The target was a tail assembly chaperone from Caudoviricetes, with this sequence: MTRPTATYIVREGAFDVDVVDTRTDVIVKSYKRLGNAINKARELNRATASLEAEGLPVNPPKVRTLSEIAGEIDRTWKKPYFGAVPYIEAMRALESVDDKYGWDSGDSVVRYFLVNAGTWRGEDAKRIKAELKAMVK

The starting binder was a nanobody of 119 residues: EVQLVESGGGVVQPGGSLRLSCAASGSLFIDGLMYWYRQAAGIERELIATIAGGRFATYVDSVKGRFTISRDNSENTMYLQMNSLRAEDTGLYYCAAQDFRMPDFNTYWGQGTLVTVSS

Residues are numbered sequentially along each chain, not by an antibody scheme. The site spanned two helical stretches of the target, one carrying Phe82, Pro86 and Tyr87, the other Arg111, Tyr112 and Val115, along with loop residues including Tyr101 and Asp104.

The binder's second complementarity-determining region (CDR2) set Phe56 among the target's tyrosines, while the backbones of its Gly53 and Gly54 hydrogen-bonded to target Tyr112 and Asp104, respectively. Leu33 in CDR1 and Phe100 and Phe105 in CDR3 gathered around target Val115, and framework residues Leu47 and Val60 met target Phe82. All structures here were modeled, so every effect on binding is a prediction rather than a measurement.

## Mutant 1: Thr58Ala

With Thr58Ala in CDR2, predicted binding was stronger, and the mutant became the running best. Threonine had rested against target Pro86; alanine kept that contact and added Phe82, although binder Phe100 lost touch with target Val115. A small side chain without a hydroxyl probably suited this nonpolar patch better.

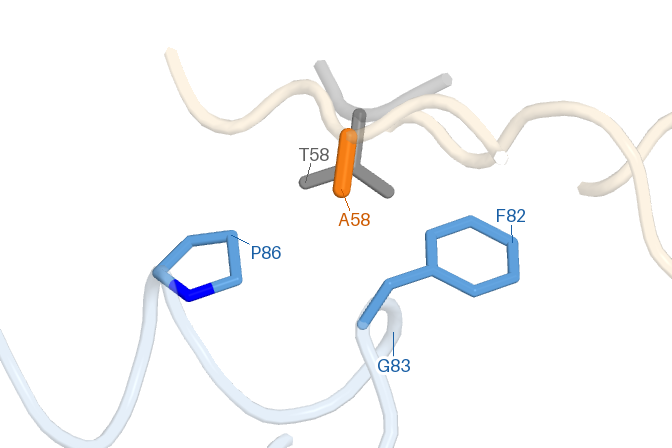
Thr58Ala, with the old side chain in gray, the new one in orange, and target Phe82, Gly83 and Pro86 in blue. The close-ups each come from a single predicted structure, whose polar contacts are dashed; a bond that most other predictions lack is treated as absent in the text.

## Mutant 2: Phe56Leu, Ala57Thr, Arg101Tyr

Combining Phe56Leu and Ala57Thr in CDR2 with Arg101Tyr in CDR3 gave a predicted loss, and the set was dropped. Leu56 still met target Tyr87, Tyr101 and Tyr112 but gave up Pro86, Ala90, Asp104 and Val109, and binder Gly54 lost its hydrogen bond. Binder positions 57 and 101 made little or no contact before or after. The thinner CDR2 interface may have been responsible, but no single mutation could be blamed.

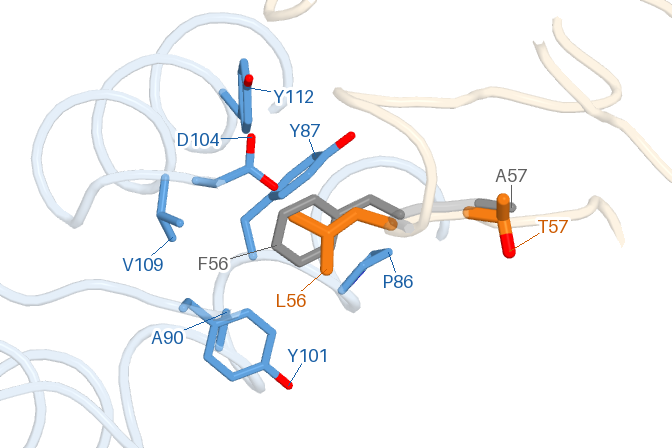
Phe56Leu and Ala57Thr, with target Pro86, Tyr87, Tyr101 and Tyr112 among the residues drawn.

## Mutant 3: Leu33Ile

Leu33Ile in CDR1 left predicted affinity about the same and was not kept. Isoleucine retained leucine's contact with target Tyr112 but not with Val115, while binder Phe100 traded target Arg111 for Val115. These shifts may have offset one another.

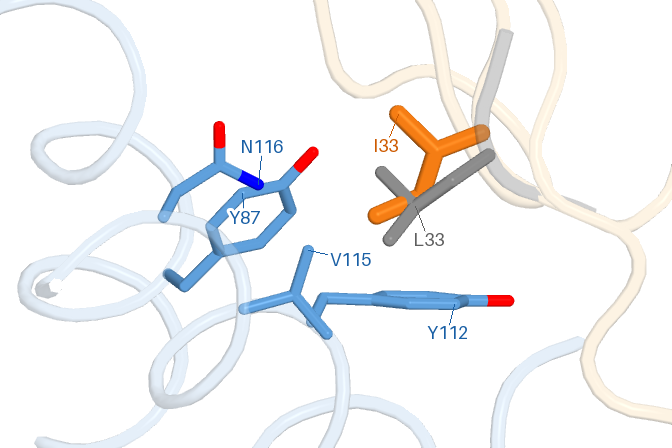
Leu33Ile beside target Tyr87, Tyr112, Val115 and Asn116.

## Mutant 4: Leu33Ile, Phe56Leu, Phe100Ile

Leu33Ile, Phe56Leu and Phe100Ile, one in each CDR, were together favored by the calculation, and all entered the running best. Ile33 held both target Tyr112 and Val115. Leu56 covered less than phenylalanine had, but this time kept target Pro86 along with the tyrosines. Ile100 preserved contact with target Arg111 and Tyr112 and added Ser108. Since all three side chains met Tyr112, they may have fitted around its ring better as a group; none could be credited alone.

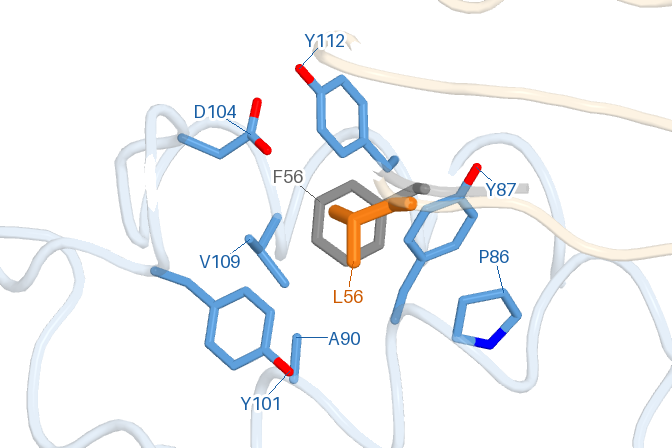
Phe56Leu and its target neighbors, including Pro86, Tyr87, Tyr101 and Tyr112.

## Mutant 5: Leu56His

After Leu56His in CDR2, predicted affinity fell sharply, so leucine stayed. The binder could no longer be placed reliably, leaving histidine's contacts unknown. Leucine had nestled among target Pro86, Tyr87, Tyr101 and Tyr112, a largely hydrophobic setting where a polar ring might lack suitable hydrogen-bond partners.

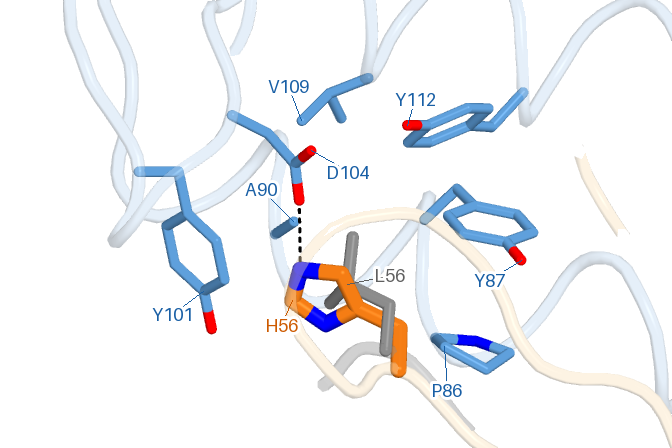
Leu56His, shown with target residues including Pro86, Tyr87, Tyr101 and Tyr112.

## Mutant 6: Arg101Tyr

On its own, Arg101Tyr in CDR3 produced a predicted gain and was carried forward. Arginine had only grazed target Ser108 and Arg111, whereas tyrosine lay against Arg111. Elsewhere, binder Tyr35 gained a hydrogen bond to target Asn116, and binder Gln98 and Ile100 reached target Val115. Replacing a positive charge near Arg111 with an aromatic ring plausibly helped this side of the binder settle closer.

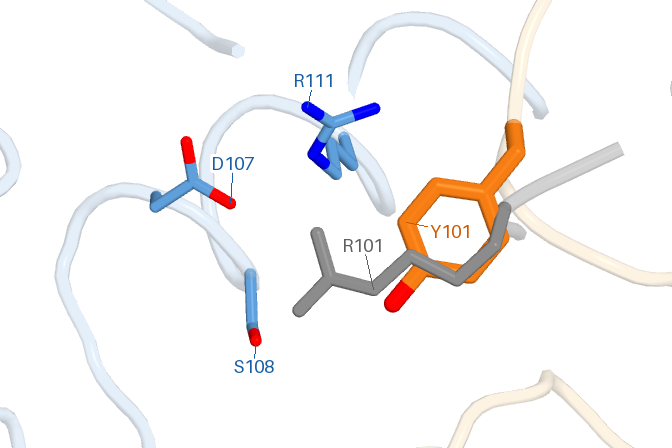
Arg101Tyr near target Asp107, Ser108 and Arg111.

## Mutant 7: Thr50Ser, Ala58Phe, Tyr101Asp

Thr50Ser and Ala58Phe in CDR2, made with Tyr101Asp in CDR3, were strongly disfavored by the calculation and discarded. Binder position 50 stayed marginal, Phe58 met the same target residues as alanine, and Asp101 only brushed target Arg111. New contacts arose with target Trp103 and Val136, as did a hydrogen bond from the binder's Ile100 backbone to Arg111, but binder Gly54 lost its bond to target Asp104. Crowding at 58 or removal of the ring at 101 may have outweighed the additions.

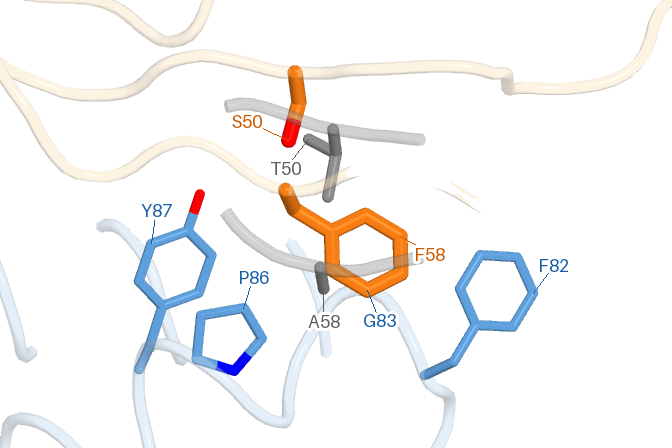
Ala58Phe and Thr50Ser with target Phe82, Gly83, Pro86 and Tyr87.

## Mutant 8: Leu56Asp

Leu56Asp in CDR2 made predicted binding far weaker and was rejected. No dependable model of the complex emerged. Burying a carboxylate among the target rings that had surrounded leucine would probably be costly, consistent with the result for histidine.

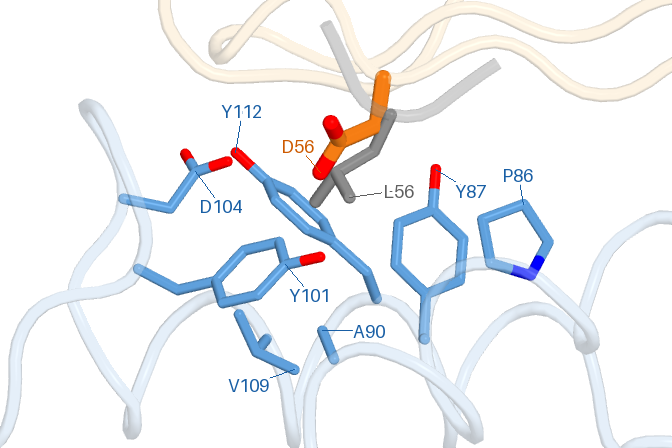
Leu56Asp amid target residues including Tyr87, Tyr101, Asp104 and Tyr112.

## Mutant 9: Ala57Thr

Ala57Thr in CDR2 was essentially neutral in the calculation, and the running best kept alanine. Either side chain only skimmed target Pro86. With this mutation neutral and Arg101Tyr favored, the predicted loss in mutant 2 pointed tentatively to Phe56Leu made without the two isoleucines, although the backgrounds differed.

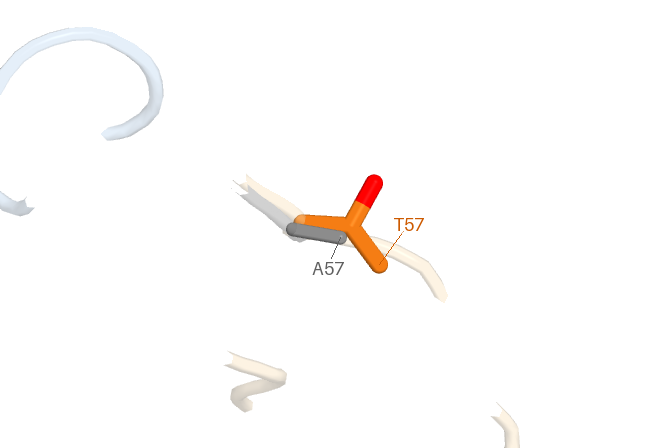
Ala57Thr, with no target residue close enough to be drawn.

## Mutant 10: Tyr59Trp

Tyr59Trp in CDR2 brought a large predicted loss, and tyrosine was retained. Both rings made only glancing contact with target Phe82, so local contacts did not explain the result. Binder Gln98 did lose its contact with target Val115, possibly reflecting a wider shift.

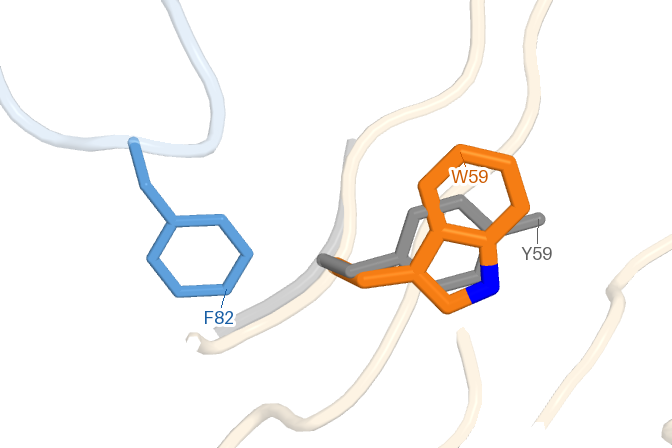
Tyr59Trp next to target Phe82.

## Mutant 11: Ile100Trp

When Ile100Trp was made in CDR3, predicted affinity fell far below that of the running best. Isoleucine had fitted against target Arg111, Tyr112 and Val115, but the mutant's placement was too uncertain to assign contacts. Since phenylalanine had been accommodated here, tryptophan may simply have exceeded the available space.

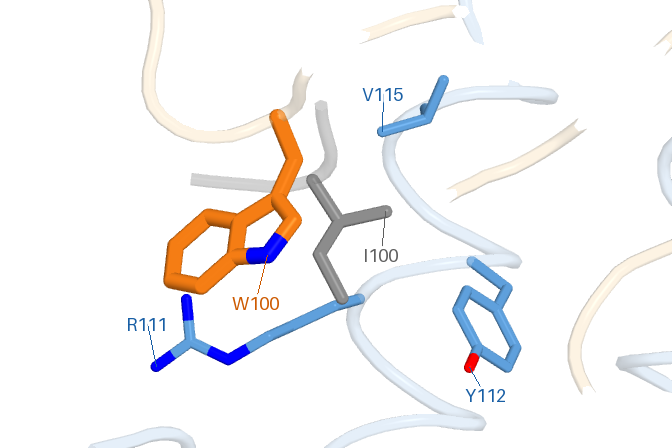
Ile100Trp with target Arg111, Tyr112 and Val115.

## Mutant 12: Tyr35His

With Tyr35His in CDR1, predicted binding was much weaker, and the running best stood. Tyrosine's hydrogen bond to target Asn116 gave way to a faint contact. Histidine can also form hydrogen bonds, but was probably too short to make this one.

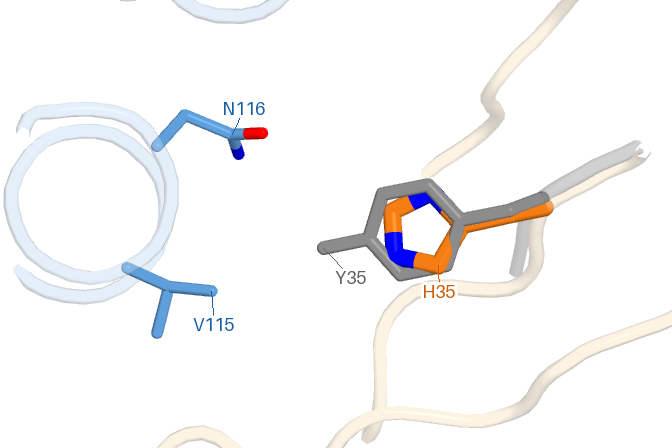
Tyr35His near target Val115 and Asn116.

## Mutant 13: Gly32Tyr

Gly32Tyr in CDR1 was disfavored by the calculation and set aside. Glycine had lain at the fringe of target Tyr112, and the added ring found no lasting contact. The contacts offered little explanation, though the loop may have relied on glycine's backbone freedom.

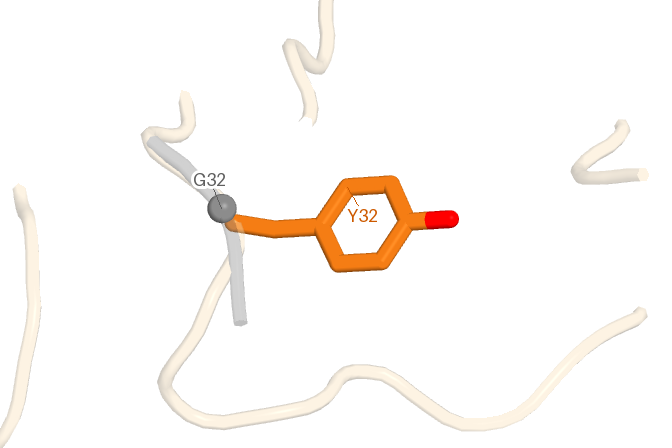
Gly32Tyr, with no target residue near enough to appear.

## Mutant 14: Ala58Ser

Ala58Ser in CDR2 lowered predicted affinity, so alanine remained. Serine kept the contacts with target Phe82 and Pro86 and even added a hydrogen bond to the Phe82 backbone. That bond may not have repaid the cost of stripping water from the hydroxyl, in keeping with the earlier preference for alanine over threonine.

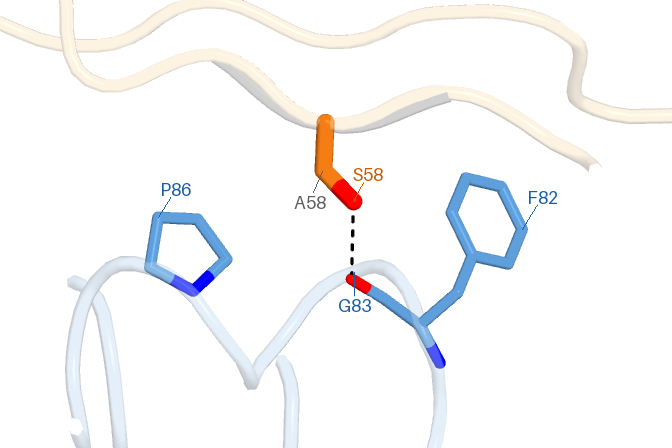
Ala58Ser beside target Phe82, Gly83 and Pro86.

## Mutant 15: Gly54Ser

For Gly54Ser in CDR2, the result was a predicted loss against the running best. Serine preserved the backbone hydrogen bond to target Asp104, bonded to it through the side chain too, and touched target Trp103. These added contacts did not account for the outcome; perhaps the loop's shape suited glycine better.

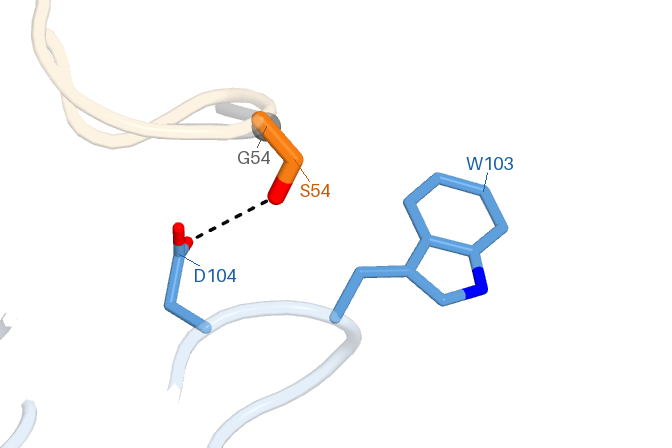
Gly54Ser with target Trp103 and Asp104.

## Mutant 16: Tyr35Glu

Tyr35Glu in CDR1 was heavily disfavored by the calculation and was not adopted. Glutamate lost the hydrogen bond to target Asn116 and made no stable contact in its place. As with histidine, polarity alone apparently could not replace tyrosine's reach and shape.

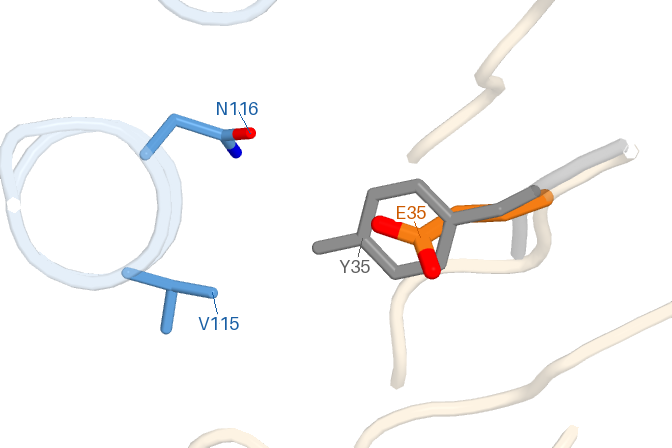
Tyr35Glu alongside target Val115 and Asn116.

## Mutant 17: Gly53Lys, Ile100Phe, Phe105Asn

With Gly53Lys in CDR2 and Ile100Phe and Phe105Asn in CDR3, predicted affinity fell steeply, and none was kept. Lys53 lacked glycine's backbone hydrogen bond to target Tyr112, and Asn105 lost hold of target Val115, while Phe100 met the same residues as isoleucine. Binder Ile33, Tyr35 and Leu56 also lost their links to target Val115, Asn116 and Tyr112, respectively. Positions 53 and 105 were plausible sources of the disruption, but neither was tested alone.

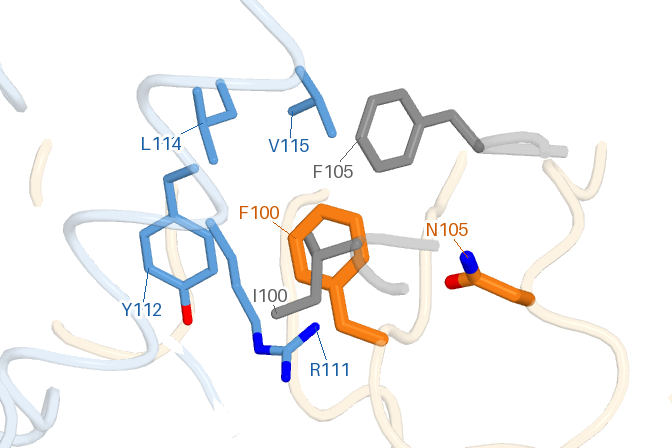
Ile100Phe and Phe105Asn with target Arg111, Tyr112, Leu114 and Val115.

## The resulting design

Mutant 6 was the best overall, carrying Leu33Ile, Phe56Leu, Thr58Ala, Phe100Ile and Arg101Tyr. Its predicted binding was far stronger than that of the starting nanobody, although confidence in the modeled interface was only moderate.

Its sequence was: EVQLVESGGGVVQPGGSLRLSCAASGSLFIDGIMYWYRQAAGIERELIATIAGGRLAAYVDSVKGRFTISRDNSENTMYLQMNSLRAEDTGLYYCAAQDIYMPDFNTYWGQGTLVTVSS

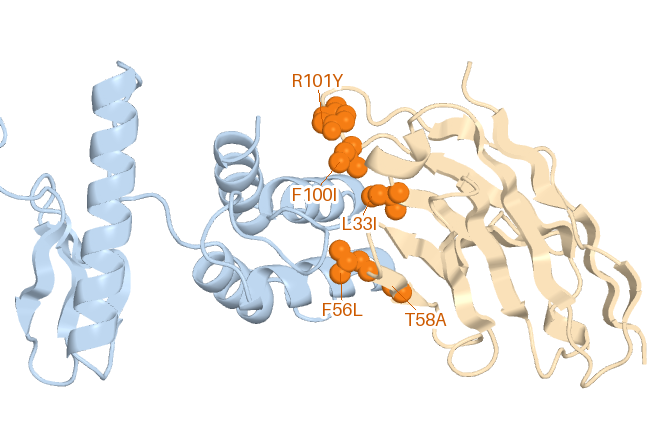
The whole final complex, with the target in pale blue, the binder in pale orange and side chains that differ from the start as orange spheres.

Against this target, the predictions favored medium-sized hydrophobic side chains around target Tyr112, supplied as a set by binder Ile33, Leu56 and Ile100. They also favored a small nonpolar residue at binder position 58, against target Phe82 and Pro86, and tyrosines at binder positions 35 and 101, one bonding to target Asn116 and the other lying against Arg111. The best design retained Gly53 and Gly54 with their backbone hydrogen bonds, and Phe105 against target Val115.

The predictions argued against polar or charged residues at binder position 56, hydroxyls at 58, tryptophan at 59 or 100, and shorter polar replacements for Tyr35. They also favored leaving Gly32 and Gly54 alone. An extra hydrogen bond was no guarantee of a predicted gain: at both 54 and 58, the smaller residue without that bond was preferred.